This site on a type II toxin-antitoxin system VapC family toxin from Isoptericola posed a mixed chemical problem: a binder had to cover aromatic and aliphatic side chains while accommodating the acidic and basic groups beside them.

Target sequence: MTAVVDASILAEYLVGSDAGMTARRHFAAHDSDLHAPDHAFIEVMTVLRGWDLGGHVPSARLGSALEDLSIVPLRRWPVDRLRGRIWALRQNISAYDAGYIALAEQLDASLLTADRHLERAAERFSPCAVELIAASTGR

Starting minibinder, 76 residues: MSPRFLIFDRFLELRNEIGEFKNLSDDVKDKFFKEARKFLRKQSRELEETGDPESFLKPAQEYLEKLVKKLEEAEQ

Co-folded model of the target and the binder:
Amino acid sequence: MTAVVDASILAEYLVGSDAGMTARRHFAAHDSDLHAPDHAFIEVMTVLRGWDLGGHVPSARLGSALEDLSIVPLRRWPVDRLRGRIWALRQNISAYDAGYIALAEQLDASLLTADRHLERAAERFSPCAVELIAASTGR
Amino acid sequence: MSPRFLIFDRFLELRNEIGEFKNLSDDVKDKFFKEARKFLRKQSRELEETGDPESFLKPAQEYLEKLVKKLEEAEQ
């Protein structure tokens, strides 16, 4: 009953978007046992930056989401322990995306994402369960 | 469900106005929520030291209830 969350769905959750509201139900179905590789935090900042530059979310809300990231209750995992599986996926999947997939495989977890590209990559190249939540920010 | 997640989820709901407080300025909310984050970090450290989830949950719930009252007073 464990879930890996990627930066896309974590950012939606932090800003309280429609996708973030949907994500709450998915988190509850996994006993709110949430995990992410360490690089997810840089990627959340990248998502929030993109929304700011695109004018999709008020800057004050994005600043608050960034501060909330400092206390989000999820388990962070060093990427180095995932290196072998990340490398095995290199022909088809970026290292960033492979990190999420590799962690989901290691934990026997569902991968929760709002990113269709990651969802498709996971379905094609990994046995891990994946749950796609339609993005609602940055349309 | 983790007691830290229960509390964080409620905190986040308040911070994002999912349930309430649409009329407060961002500056006022930032002040209250900055203090709430400080409290929750402290309570999380105490939970790690004690290992007693219920000793975390009750004080944190009480804090969030008081926060709601402060936000309601400030909104008026």

The binder's first helix lay across target Tyr13, Ile71 and Pro73, with target Arg24 and Asp68 nearby, and its second helix also reached Ile71. All structures and binding changes were computed rather than measured, reflecting a prediction of each variant's interface. Each design was compared with the working design, the best so far, which was initially the starting sequence.

## Design 1

Introducing Phe8Leu, Asn16Asp and Glu17Arg decreased predicted affinity. In the first helix, the smaller Leu8 no longer reached target Leu14, Asp68 or Pro73. Binder Asp16 formed salt bridges with target Arg24 and Arg61, but binder Asp9 and Glu13 lost theirs to Arg24, and Arg17 found no lasting partner. Either thinner packing or rearranged charges could have been responsible.

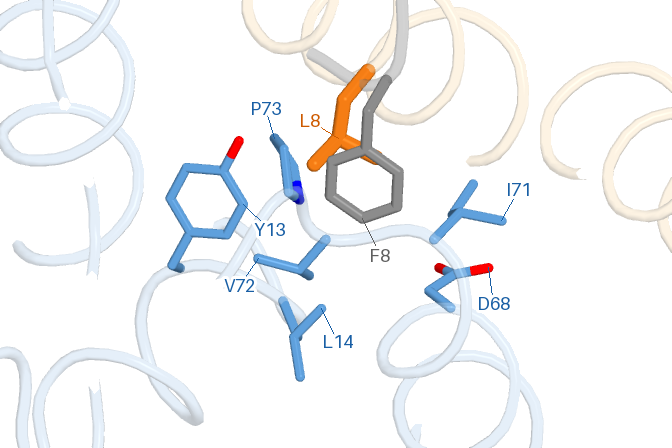
Phe8Leu, with the old side chain gray, the new one orange, and target residues including Tyr13, Leu14 and Ile71 blue. Throughout, dashed lines are the polar contacts of just the one model drawn; a bond that most other predictions lack is treated as absent in the text.

## Design 2

Following Phe11Leu, the binder was expected to bind far less tightly. Binder Phe11 had only grazed target Asp68 and Ile71, yet the variant could not be placed reliably. Such light contact did not explain the loss.

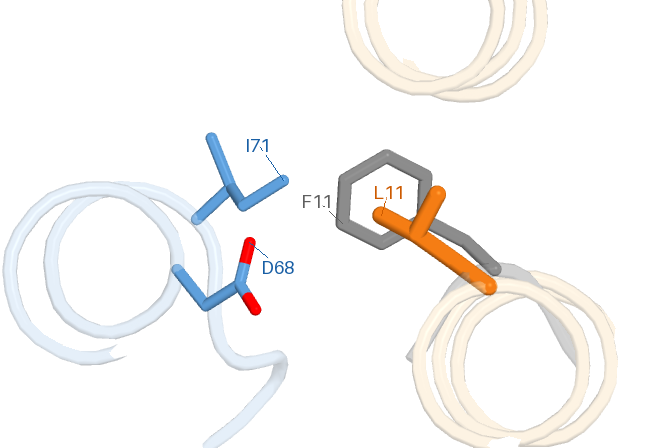
Phe11Leu beside target Asp68 and Ile71.

## Design 3

The Glu13Lys variant's predicted binding was on par with the working design's, and it was not retained. Reversing this charge removed a salt bridge to target Arg24, while another appeared between binder Glu20 and target Arg61, possibly compensating.

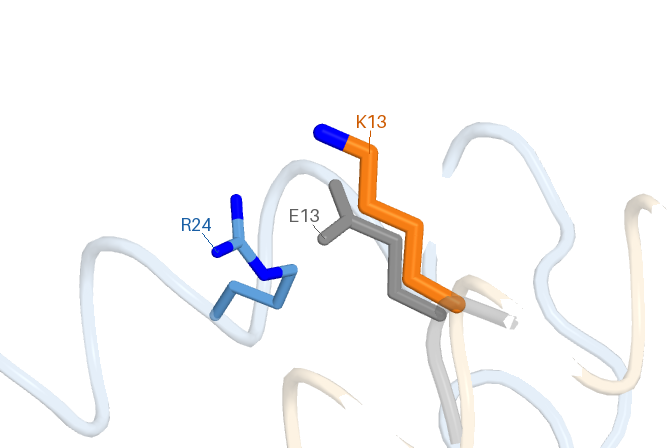
Glu13Lys beside target Arg24.

## Design 4

With Phe11Arg, Asn16Ile and Asp26Leu, modelled binding came out far weaker. The binder adopted a different pose, in which neither Arg11 nor Ile16 held a contact. Its second-helix residue 26, formerly brushing target Ala60, now rested against target Arg25, Ala28 and Ala29. No single mutation could be blamed.

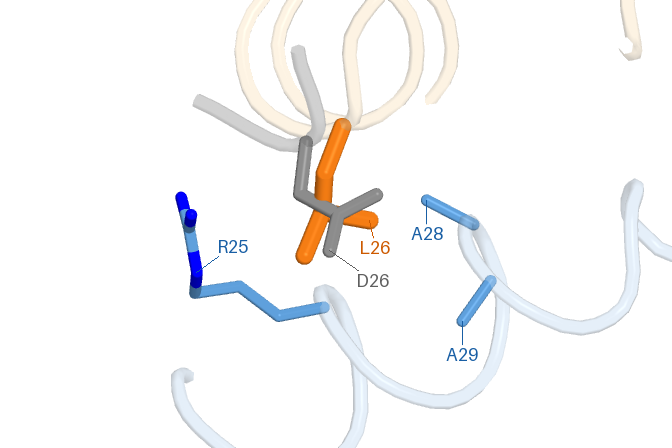
Asp26Leu near target Arg25, Ala28 and Ala29, with the old binder laid onto the new pose.

## Design 5

Phe11Ser greatly weakened predicted binding. Ser11 did not engage the target, binder Phe5 lost target Tyr13, and binder Arg15 lost target Leu14 and Ser64, although binder Arg37 gained a hydrogen bond to Ser64. These scattered effects suggested that the ring at position 11 helped position other interface residues.

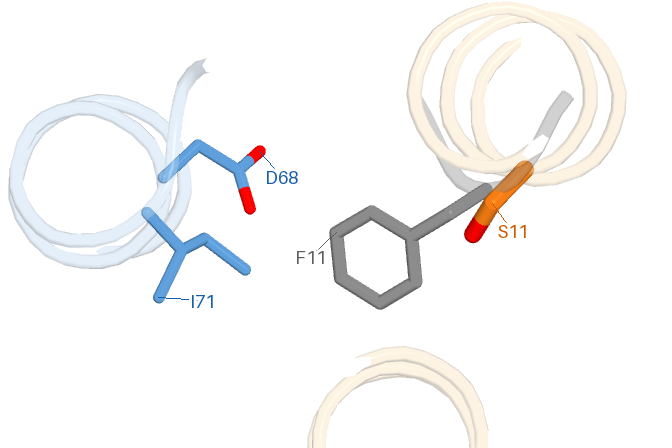
Phe11Ser beside target Asp68 and Ile71.

## Design 6

Introducing Phe5Tyr, Asp9Gly and Asp26Pro sharply decreased computed affinity. Binder Tyr5 lacked the phenylalanine's contacts with target Tyr13 and Phe27, while Gly9 gave up a hydrogen bond to target Tyr13 and a salt bridge to target Arg24. Glycine and proline may also have destabilized their helices, so the tyrosine could not be judged separately.

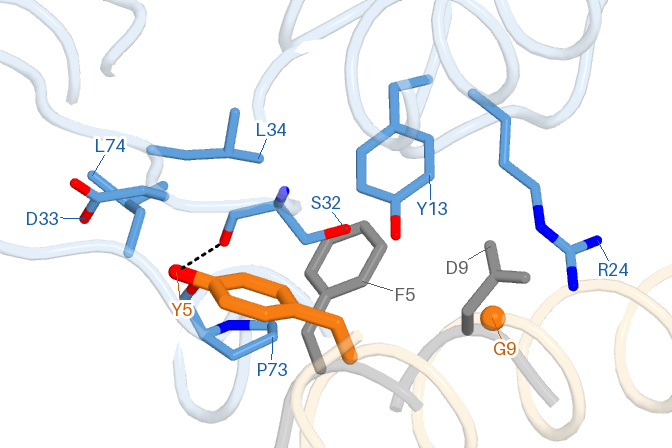
Phe5Tyr and Asp9Gly among target residues including Tyr13, Arg24, Leu34 and Pro73.

## Design 7

Following Phe5Met, the binder was predicted to bind about as tightly as the working design, which stayed unchanged. Methionine lost target Phe27 but still met target Tyr13, Ser32, Leu34 and Pro73. A flexible hydrophobic chain apparently covered this patch adequately.

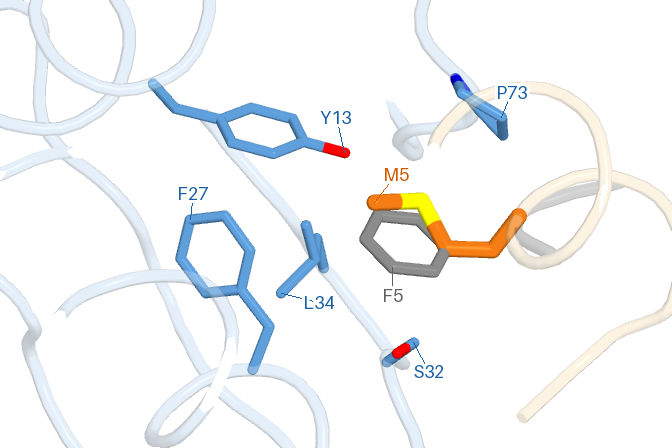
Phe5Met among target Tyr13, Phe27, Ser32, Leu34 and Pro73.

## Design 8

For the variant carrying Phe5Trp, Glu17Gln and Asp30Pro, predicted binding was far weaker. Binder Trp5 kept the old contacts, reached target Val72 and hydrogen-bonded to target Ser32, while Gln17 and Pro30 stayed clear of the target. The contacts did not explain the loss; a proline disturbing the second helix was one plausible cause.

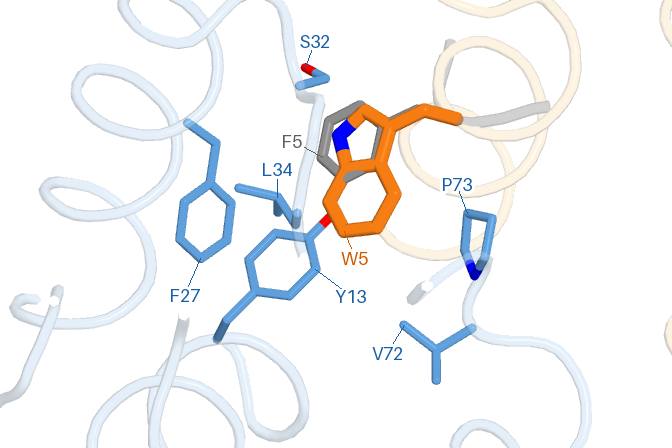
Phe5Trp among target residues including Phe27, Ser32 and Val72.

## Design 9

With Arg15Ala, computed binding came out weaker. Binder Arg15 had formed a salt bridge with target Asp68, leaned on target Ser64 and hydrogen-bonded to the backbone of target Leu14. Alanine did none of this, the pose shifted, and binder Phe8 lost Leu14 and Asp68. The long cationic side chain probably served as an anchor.

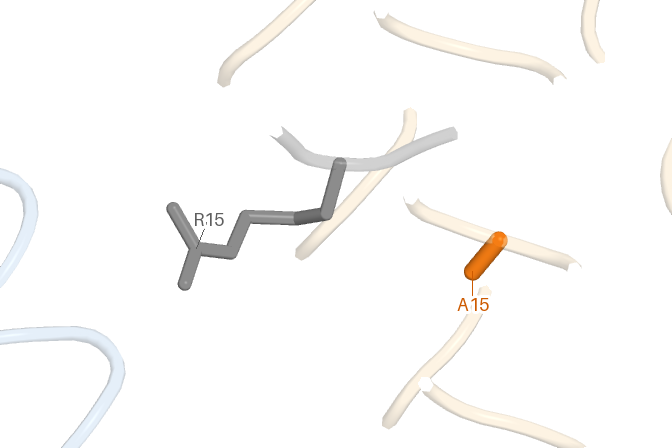
Arg15Ala, with the old binder laid onto the new pose.

## Design 10

Arg4Phe left predicted binding essentially as it was and was not carried forward. Both side chains, early in the first helix, lay against target Pro73, suggesting that this contact did not depend on charge.

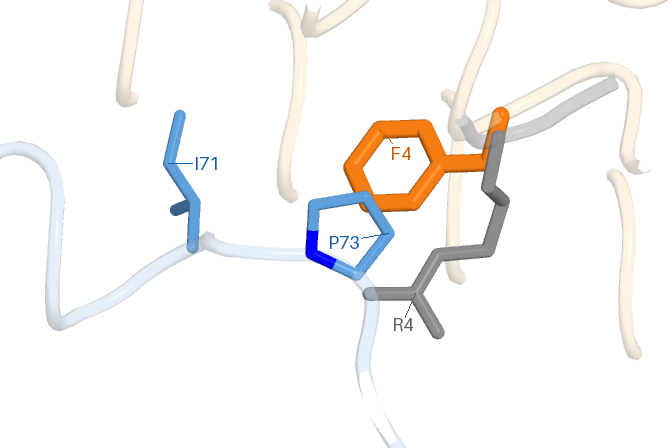
Arg4Phe beside target Ile71 and Pro73.

## Design 11

Introducing Arg15Lys increased predicted affinity, and this became the working design. Lysine preserved the salt bridge to target Asp68 and exchanged the hydrogen bond to the backbone of target Leu14 for one to target Ser64. Binder Arg37 also gained a hydrogen bond to Ser64. The more compact charged group may have fitted this polar cluster better.

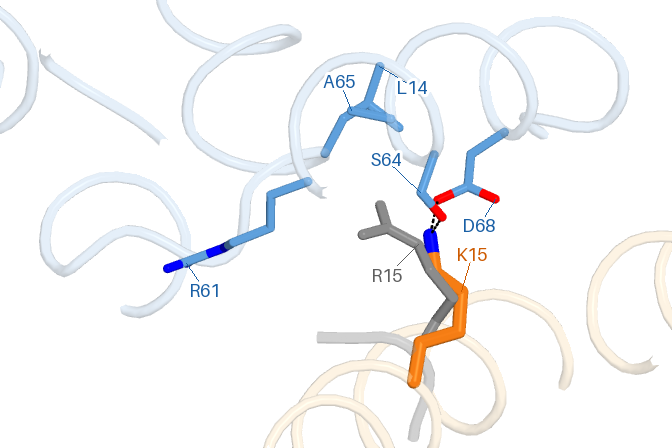
Arg15Lys among target residues including Leu14, Ser64 and Asp68.

## Design 12

Following Phe8His, the binder was expected to bind far less tightly than the Lys15 working design. Histidine lost target Leu14 and Asp68, and binder Arg37 slipped away from target Ile71. The smaller, more polar ring seemed to fill this largely hydrophobic spot poorly.

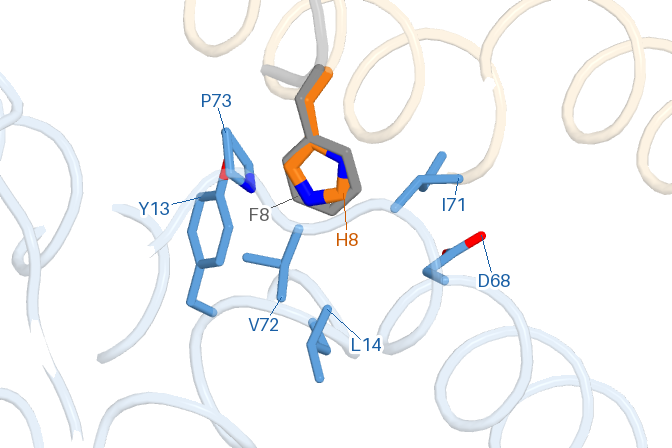
Phe8His among target residues including Tyr13, Leu14, Asp68 and Ile71.

## Design 13

For the Phe5Gln, Phe11His and Lys70Asp variant, modelled binding was weaker. Binder Gln5 hydrogen-bonded to target Tyr13 but abandoned target Phe27 and Leu34. Binder His11 traded contact with target Ile71 for a hydrogen bond to target Asp68, and Asp70, in the binder's third helix, had no target partner. The new polar bonds may not have repaid the lost hydrophobic contact.

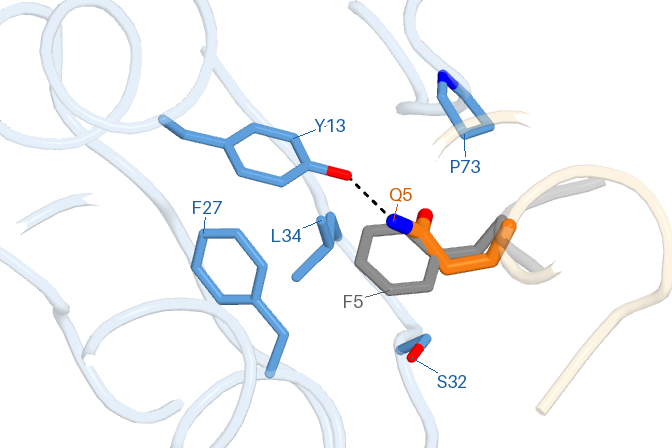
Phe5Gln among target residues including Tyr13, Phe27 and Leu34.

## Design 14

With Leu12Phe, Lys15Ala and Arg37Tyr, predicted binding came out far weaker, and no dependable placement emerged. Binder Leu12 had touched target Tyr13 and Asp68, while binder Lys15 and Arg37 had each bonded to target Ser64 and paired with Asp68. Stripping that acid of its positive partners was a likely cause, although added bulk could have contributed.

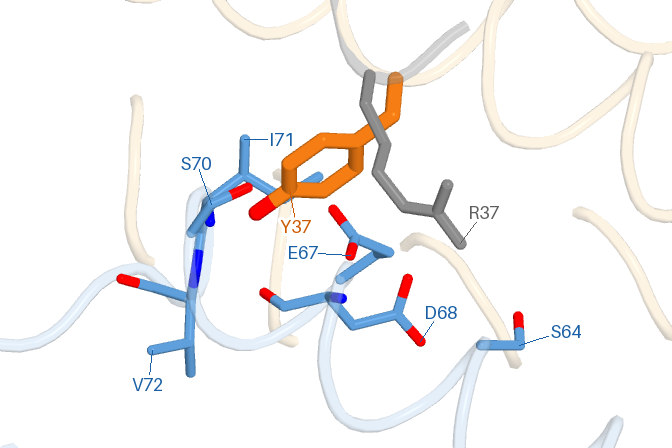
Arg37Tyr near target Ser64, Glu67, Asp68 and Ile71, with the variant laid onto the earlier design's pose.

## Design 15

Phe5Tyr, Phe8Tyr and Gly19His together strengthened predicted binding and joined Lys15 in the working design. Binder Tyr5 kept the phenylalanine's contacts, unlike in design 6. Binder Tyr8 lost target Val72 but retained its other neighbours and hydrogen-bonded to target Asp68, while His19 reached target Arg61, which glycine had not.

Elsewhere, binder Leu12 exchanged target Asp68 for Met21, and binder Asn16 bonded to the backbone of target Gly16. Tyr8 plausibly suited a hydrophobic spot bordered by an acid, but no mutation's contribution was isolated.

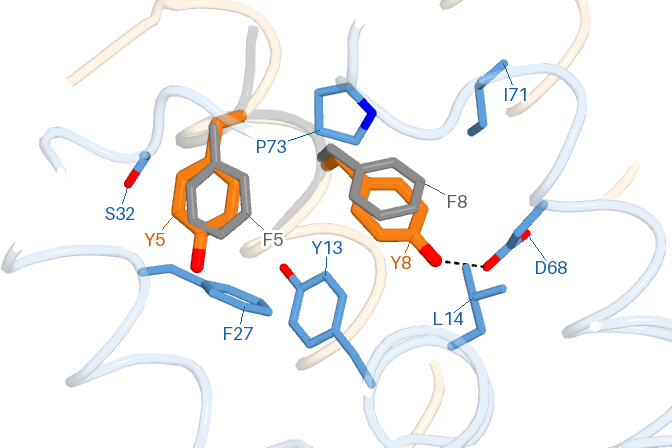
Phe8Tyr and Phe5Tyr among target residues including Tyr13, Phe27, Asp68 and Pro73.

## Design 16

Introducing Tyr8Phe, Phe33Tyr and Ser55Ala greatly decreased predicted affinity and left the pose uncertain. The reversion removed the hydroxyl that bonded to target Asp68, but earlier designs had docked with Phe8, so this seemed an incomplete explanation. Binder Phe33 had only skimmed target Ser64, and binder Ser55 lay outside the interface; their mutations might have altered how the helices fitted together.

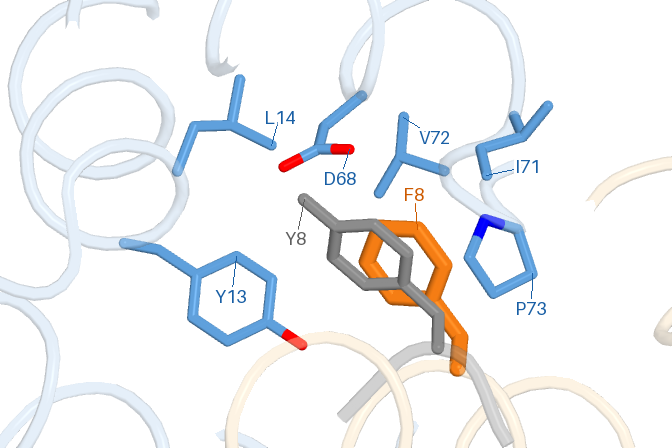
Tyr8Phe among target residues including Tyr13, Asp68 and Ile71.

## What the predictions favored

Design 15 was the best overall, carrying Phe5Tyr, Phe8Tyr, Arg15Lys and Gly19His. Its interface was modelled confidently, and its predicted binding was far stronger than the starting design's.

Final sequence: MSPRYLIYDRFLELKNEIHEFKNLSDDVKDKFFKEARKFLRKQSRELEETGDPESFLKPAQEYLEKLVKKLEEAEQ

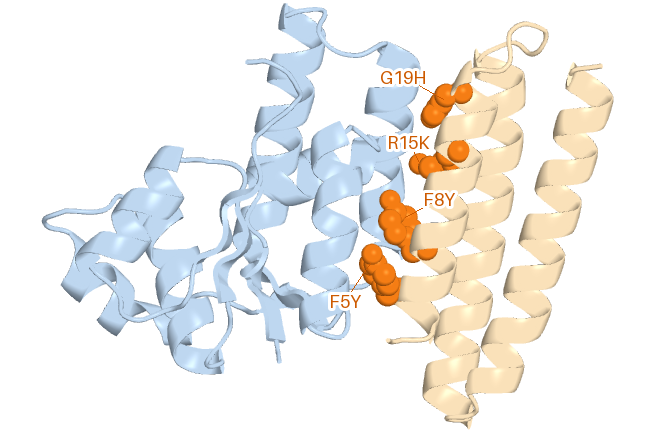
The final complex, with the target pale blue, the binder pale orange and side chains that differ from the start as orange spheres.

The predictions favored a large aromatic at binder position 8, against target Tyr13, Leu14 and Ile71, with tyrosine also able to bond to target Asp68. Binder position 5 suited a sizeable hydrophobic group over target Leu34 and Pro73: phenylalanine, methionine or, in the final combination, tyrosine. Phenylalanine was preferred at position 11 despite its modest contact, whereas positions 4 and 13 each tolerated the substitution tried.

Around that core, the favored arrangement placed binder Lys15 and Arg37 at target Ser64 and Asp68, binder Asp9 at target Tyr13 and Arg24, and binder Asn16, His19 and Glu20 at target Arg61. The predictions disfavored smaller side chains at binder positions 8 and 11 and loss of the positive charge at 15. Designs that put proline or glycine into the helices, or glutamine at position 5, also fared worse, though those mutations were only tested alongside others.